The target is a four helix bundle protein from a Deltaproteobacteria bacterium.

Target sequence: MLRVYWVSLEVVAELRPVIARIERHDRDLARQTKKASTSVPLNIAEGSFAHGGHRRERYQTACSSMRETMACCHAAEAAGYEPRVAEGTYAKMREVIGTLVNNLKR

Starting nanobody, numbered sequentially along the chain: QVQLQESGGGLVQAGGSLRLSCAVSGSISSIKLMGWYRQAPGKQREFVASIFGSYLILYRDSVKGRFTISRDNAKNTVYLQMNSLKPEDTAVYYCNAMPREPSTSPQLAPYWGQGTQVTVSS

Predicted complex (target, then binder):
Amino acid sequence: MLRVYWVSLEVVAELRPVIARIERHDRDLARQTKKASTSVPLNIAEGSFAHGGHRRERYQTACSSMRETMACCHAAEAAGYEPRVAEGTYAKMREVIGTLVNNLKR
Amino acid sequence: QVQLQESGGGLVQAGGSLRLSCAVSGSISSIKLMGWYRQAPGKQREFVASIFGSYLILYRDSVKGRFTISRDNAKNTVYLQMNSLKPEDTAVYYCNAMPREPSTSPQLAPYWGQGTQVTVSS
């Protein structure tokens, strides 16, 4: 899980200017995006030292938080607050989701 | 190879402050991710704070507003300023470093220090 912790931090960093642009139009969406995106690496970090059901809960929360982050980005694009989140950033979000889903199936 | 050495732990009264240091031997300028973790007796190690690159900082919710992580690249050192300390902050504090993006290679495990004891008395 070290790689997905790192990649999730890259997503947070890349979304920083995106969230700033969203905030100019919709403070609530910007706050939701910030909370969802930062929740991902926090839950991965907590899950990596947990066992059993606690590990599962942390990784499930990280996965749902990254899905929410993607939804917030799509909403901002549809509303015209953000012209386009970089495809490379979406690819990283999908990698994190895919890795967490595969880990949870074990 | 990177070596980490924590210092600055000790005994302090509740409400007091301590500043932890993590000295890094080797090239700190290439280390993008550094962090602090803690472990109390009988408990699992838990995340405290991290700094990614020059500005992306994350905190565990229970320490946010009380603790500040920072780095000084010129001194090859990461700091954890701990204010308004509570008895529940009592733990061994560890710093760690991840010098570069982990590949699929299992050899890129994070580096850990030996830890420094922080004890907060009531």

All structures and binding outcomes here are computed predictions, untested by experiment.

## Candidate 1

Q: What do S29L in the binder's CDR1 loop and R100K and P106R in CDR3 do?

A: Predicted affinity rises, making this the incumbent, the design that further substitutions build on. Positions 29 and 106 make no lasting target contact before or after, and lysine 100 only grazes target W6, as arginine did. The contacts leave the gain unexplained.

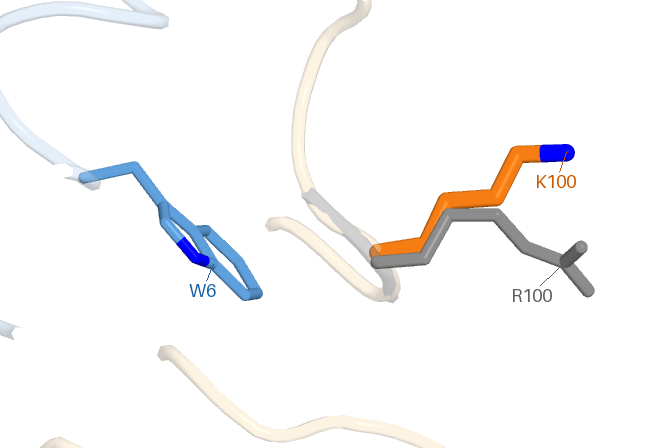
R100K beside target W6, with the old side chain gray, the new one orange and the target blue. Dashes in these pictures mark polar contacts in a single prediction; the description keeps to bonds found in a majority of the models.

## Candidate 2

Q: How about Y55F in CDR2 with P110E in CDR3?

A: The pair raises predicted affinity and joins the incumbent. Without its hydroxyl, ring 55 still rests on target R16 but leaves A13. Glutamate 110 lies against target L2, as proline did, while binder T104 loses contact with target R3. Neither substitution can be credited separately.

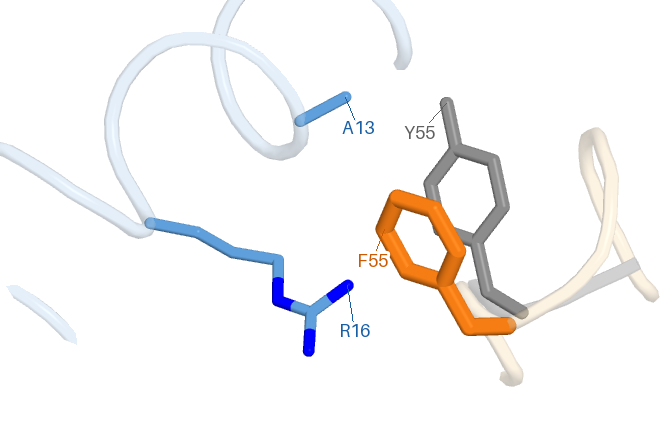
Y55F beside target A13 and R16.

## Candidate 3

Q: What follows from L56V in CDR2 plus E101G and A109L in CDR3?

A: Predicted affinity holds about level, so the incumbent stays. The shorter valine keeps target V12 and trades L9 for A13, while binder L58 picks up target L9. Glycine 101 gives up a salt bridge to target R3 and most contact with W6. Target L2 gains binder L108 but loses P102, and leucine 109 finds no stable partner. Gains and losses may cancel.

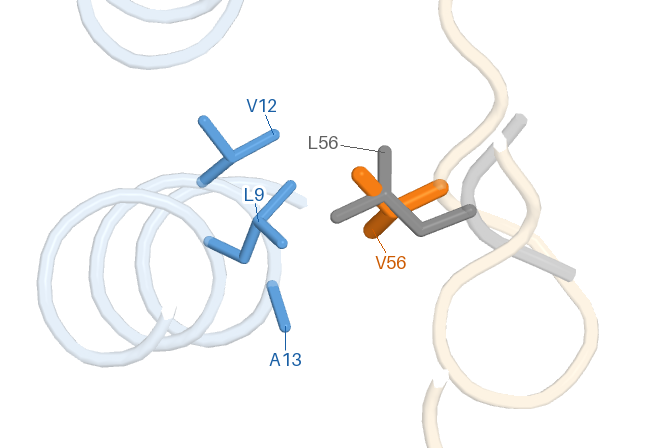
L56V with target L9, V12 and A13.

## Candidate 4

Q: What if all three loops change, through L33N, F55V and E101S?

A: Predicted affinity falls. Binder L33 nestles against target Y5, W6 and L9, a largely hydrophobic patch that polar asparagine hardly reaches. Serine 101 keeps target W6 but loses the R3 salt bridge, and valine 55 still meets target R16. Lost packing at 33 is a plausible cause, though it is not isolated.

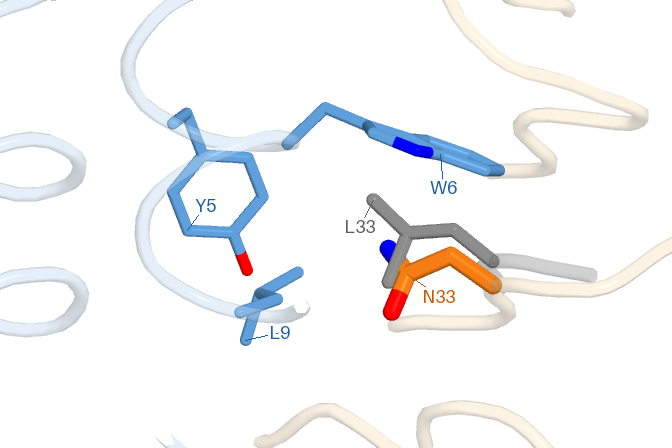
L33N facing target Y5, W6 and L9.

## Candidate 5

Q: How does L56Y fare alone?

A: Predicted affinity falls sharply. Leucine contacts target L9 and V12, whereas tyrosine retains only V12. Its long, rigid ring is probably too bulky to settle against this stretch of helix.

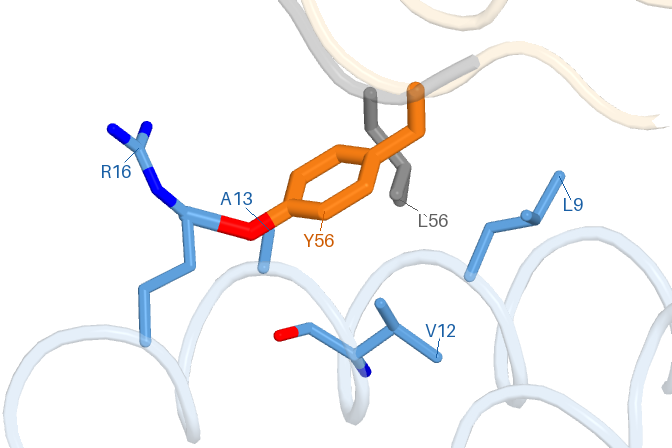
L56Y among target L9, V12, A13 and R16.

## Candidate 6

Q: Does L108I in CDR3 make a difference?

A: Predicted affinity is essentially unchanged, and the substitution is not kept. Neither isomer holds a contact with the target, so moving the side chain's branch point presumably matters little.

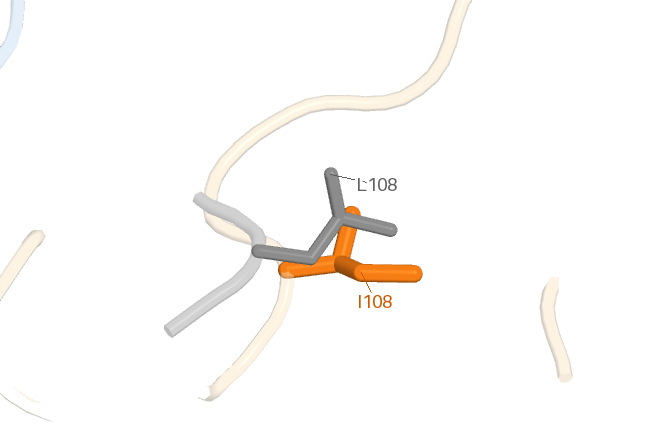
L108I, with no target residue near enough to show.

## Candidate 7

Q: What happens with F52I in CDR2 and P102M in CDR3?

A: There is a large fall in predicted affinity, and the complex cannot be modelled reliably. In the incumbent, F52 spreads across target W6, L9 and E10, while P102 sits against target L2, R3 and W6 and makes a backbone hydrogen bond to R3. Losing the flat aromatic face, the rigid proline or both could undermine that fit.

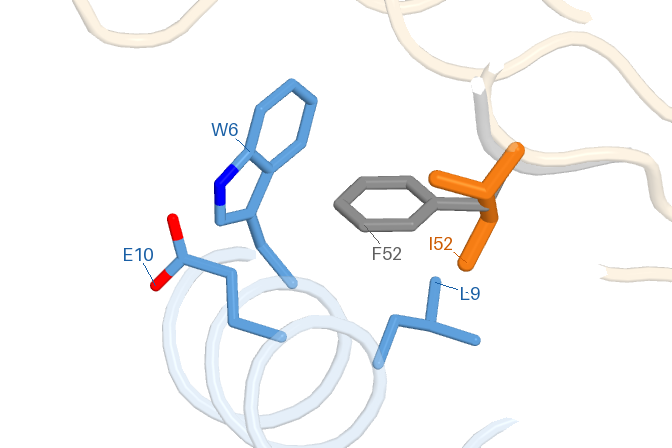
F52I laid onto the incumbent's pose, near target W6, L9 and E10.

## Candidate 8

Q: And if F52I is paired with L33V?

A: Again predicted affinity falls steeply, with no trustworthy binding arrangement. The original side chains share target W6 and L9. Both replacements are hydrophobic but smaller and branched near the backbone, suggesting that reach and shape matter here. F52I is common to this candidate and the previous one, but is isolated in neither.

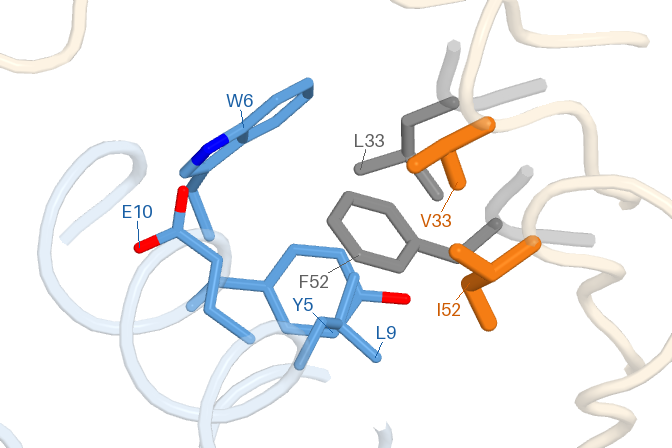
L33V and F52I with target Y5, W6, L9 and E10.

## Candidate 9

Q: What does L58G in CDR2 do?

A: It sends predicted affinity far down and leaves the binder's placement uncertain. In the incumbent, L58 leans on target P41. Glycine removes that nonpolar side chain and frees the backbone, and either effect could contribute.

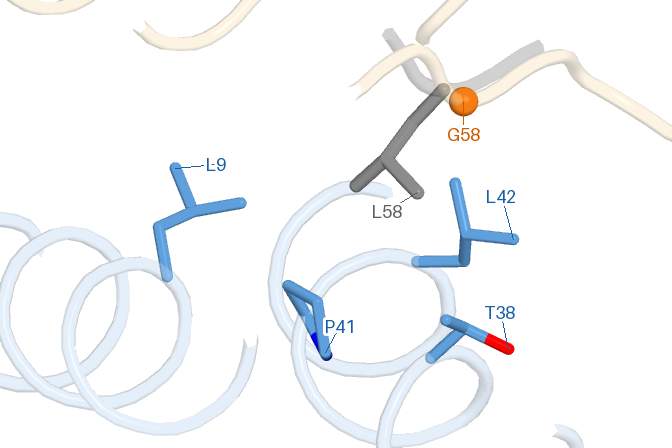
L58G near target L9, T38, P41 and L42.

## Candidate 10

Q: What about L58I together with E101D?

A: Predicted affinity falls. Isoleucine keeps target P41 and adds L42. Aspartate preserves the salt bridge to target R3, the packing against W6 and the closeness to negatively charged E10, and binder S103 gains contact with target R3. These contacts offer no clear reason for the decline.

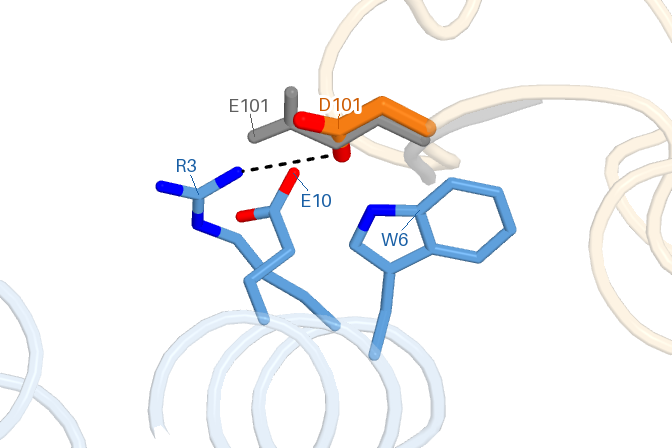
E101D with target R3, W6 and E10.

## Candidate 11

Q: Where do F55Y and E110W lead?

A: To a fall in predicted affinity. The restored tyrosine stays on target R16, and tryptophan 110 reaches target Y5 as well as L2. Extra contact is evidently no guarantee of improvement. Both substitutions from candidate 2 are overwritten, so either position could be responsible.

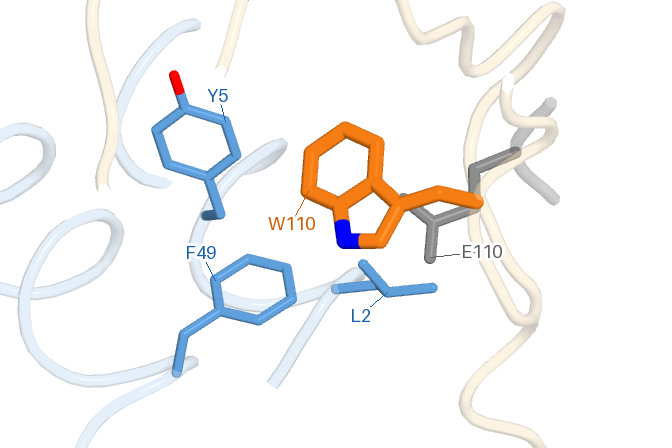
E110W near target L2, Y5 and F49.

## Candidate 12

Q: How does CDR2 take L56G, L58F and Y59R?

A: Predicted affinity falls a long way. Glycine 56 abandons target L9 and V12, although phenylalanine 58 now spans both, along with target T38 and P41. Position 59 only brushes target L42 with either side chain. One reading is that a bigger neighbour cannot replace a side chain at 56, but the three effects are entangled.

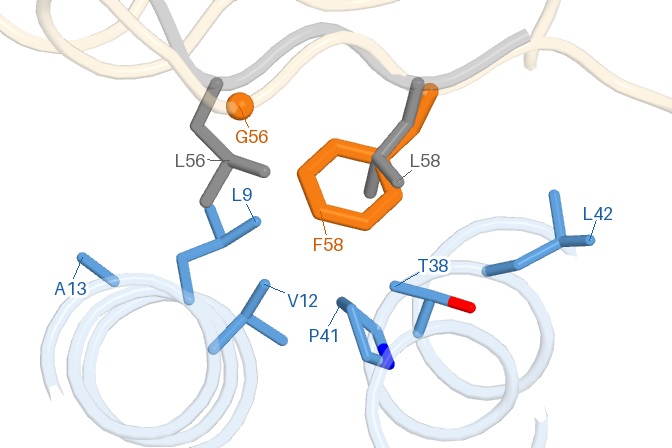
L58F and L56G with target L9, V12, A13, T38, P41 and L42.

## Candidate 13

Q: What comes of combining L56Y with K100Y?

A: Predicted affinity falls heavily, and no dependable model of the complex emerges. Binder K100 only skims target W6 in the incumbent, whereas L56 presses on target L9 and V12. Since L56Y alone is very costly, it is the likelier cause.

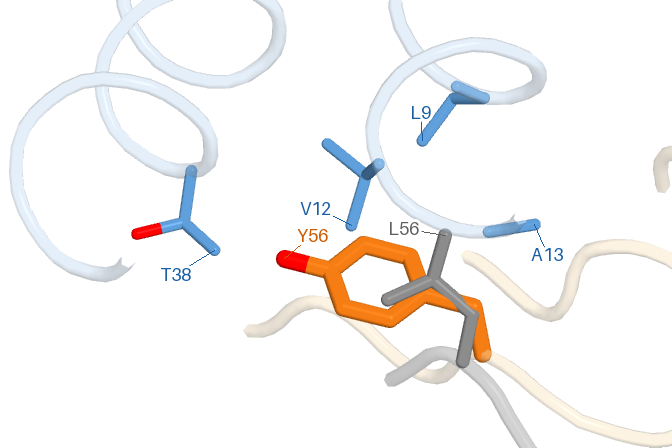
L56Y beside target L9, V12, A13 and T38.

## Candidate 14

Q: And K100Y alongside E101I?

A: This lowers predicted affinity. Tyrosine 100 hardly engages target W6, much like lysine. Isoleucine 101 keeps its contact with W6 but cannot form a salt bridge with target R3. Next door, binder P102 loses its packing against target L2, R3 and W6, so a disturbed loop may account for the fall.

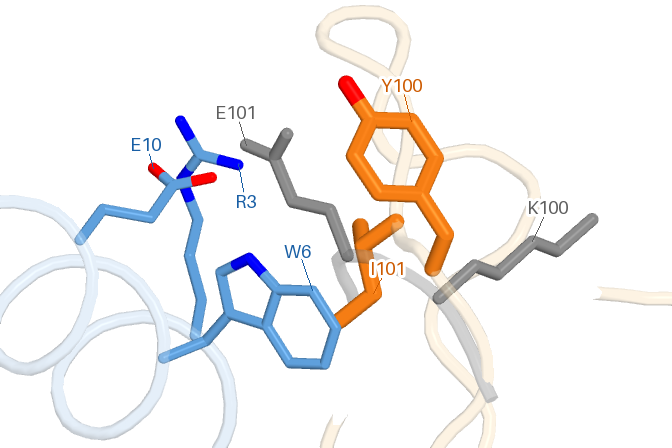
E101I and K100Y near target R3, W6 and E10.

## Candidate 15

Q: What is the effect of F55L, L56I and K100E?

A: Predicted affinity scarcely moves, and the incumbent stands. Leucine 55 still lies along target R16. Isoleucine 56 contacts target V12, A13 and R16, leaving L9 to binder L58. Position 100 remains at the fringe of target W6, which may be why its charge can be reversed here.

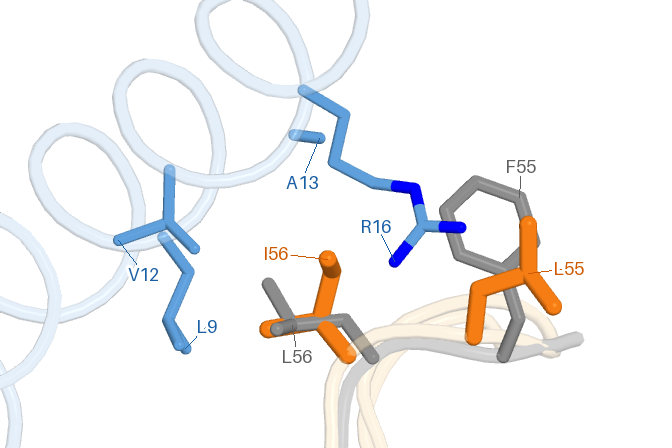
L56I and F55L with target L9, V12, A13 and R16.

## Candidate 16

Q: How do S50Y in CDR2, K100F and E110S play out?

A: A steep fall in predicted affinity follows, with no reliable placement of the binder. The incumbent's small S50 hydrogen bonds to target Y5, and tyrosine may be too large for that spot. The substitutions at 100, near target W6, and 110, on target L2, could also contribute.

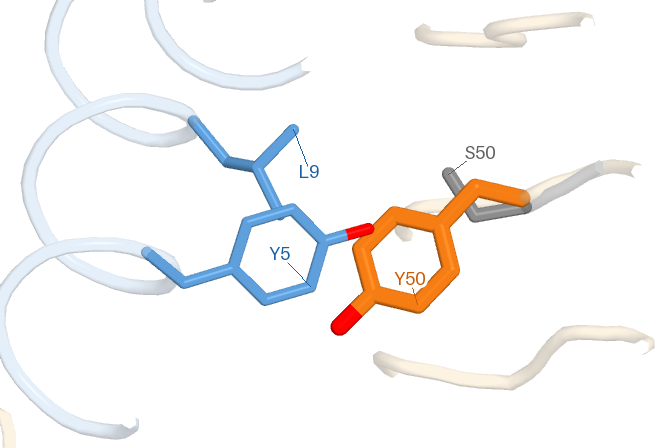
S50Y laid onto the incumbent's pose, beside target Y5 and L9.

## Candidate 17

Q: What do E101S and Q107E do in CDR3?

A: They leave predicted affinity about where it was and are not adopted. Serine keeps target W6, and position 107 forms no lasting contact either way. The salt bridge to target R3 disappears, but so does the like charge near target E10, perhaps an even trade.

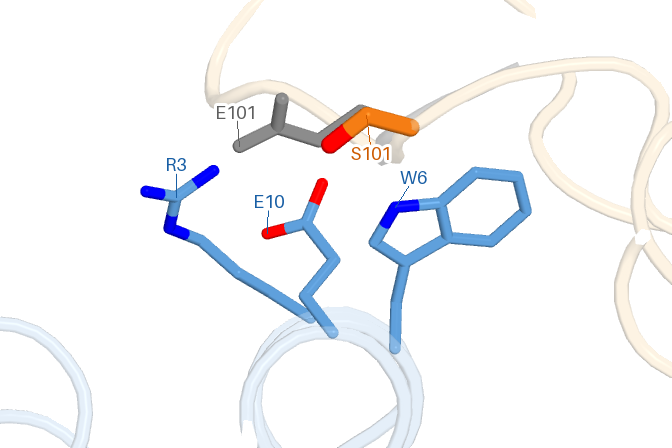
E101S with target R3, W6 and E10.

## Candidate 18

Q: What does L56V do by itself?

A: Predicted affinity rises, giving a new incumbent. Valine holds target V12 and shifts from L9 to A13, while binder L58 takes up target L9. The compact side chain seems to let the two binder residues share the helix surface better. In candidate 3, the accompanying E101G and A109L apparently offset this benefit.

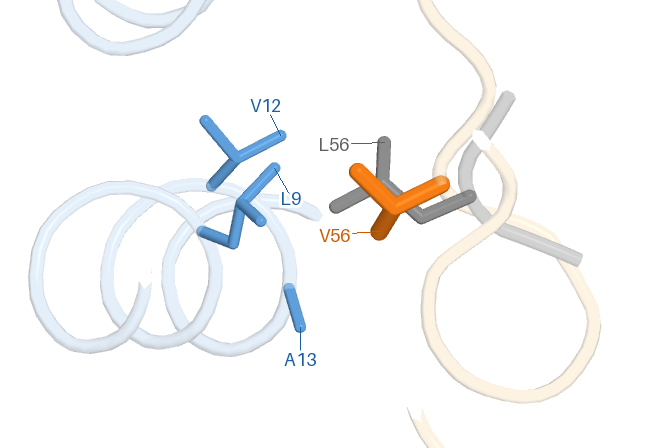
L56V against target L9, V12 and A13.

## Candidate 19

Q: What about S54G and F55I in CDR2?

A: Predicted affinity stays roughly flat, so neither is kept. Position 54 has no persistent target contact in either form. Isoleucine 55 meets target R16 as phenylalanine does, suggesting that a ring is not essential there.

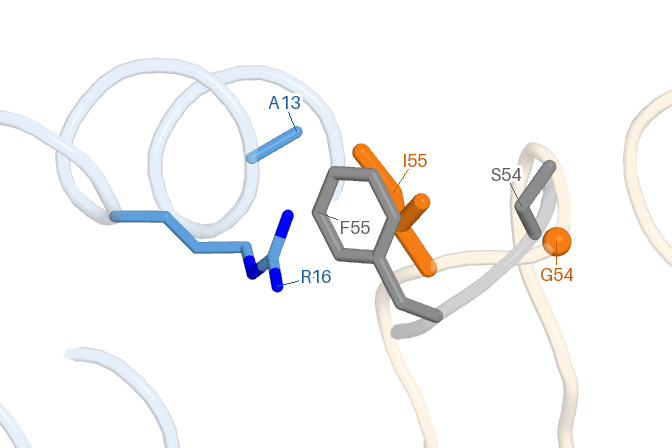
F55I and S54G near target A13 and R16.

## What this target wants

The best design is candidate 18, which carries S29L, Y55F, L56V, R100K, P106R and P110E. Its predicted affinity is far above the starting nanobody's, and its interface is modelled with confidence.

Final sequence: QVQLQESGGGLVQAGGSLRLSCAVSGSILSIKLMGWYRQAPGKQREFVASIFGSFVILYRDSVKGRFTISRDNAKNTVYLQMNSLKPEDTAVYYCNAMPKEPSTSRQLAEYWGQGTQVTVSS

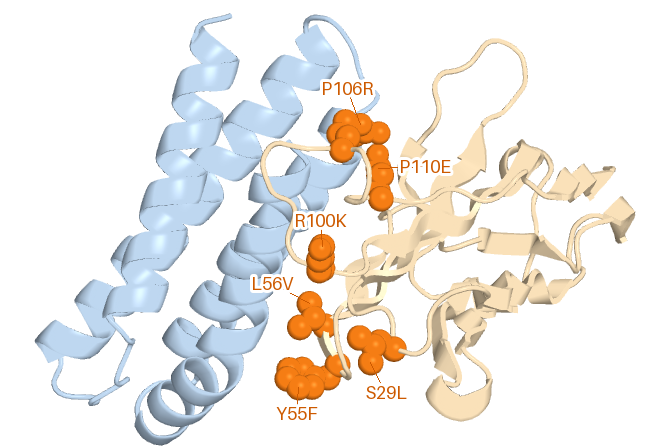
The final complex, with the target pale blue, the binder pale orange and side chains that differ from the start as orange spheres.

The predictions favor closely fitted hydrophobic side chains along the target helix running from L2 to R16. Binder L33 and F52 cover target W6 and L9, V56 meets target V12 and A13, and L58 links target L9 and P41. Single substitutions give the firmest lessons: valine is preferred to leucine at 56, tyrosine is strongly disfavored there, and so is glycine at 58. Support for keeping leucine at 33, an aromatic ring at 52, a small hydrogen-bonding serine at 50 and proline at 102 comes only from combined substitutions.

In CDR3, M98, P102 and E110 gather around target L2. Binder E101 pairs with target R3, though that salt bridge appears dispensable. The framework adds Y37, R45 and W112 against target F49, and F47 against target L42, A45 and E46, but no candidate varies these positions.

There is more latitude at binder 55, where phenylalanine, leucine and isoleucine all appear acceptable, and at the peripheral positions 54, 107 and 108. Overall, the predictions favor modest adjustments of shape at the central contacts, and weigh against stripping those side chains away or crowding them with large rings.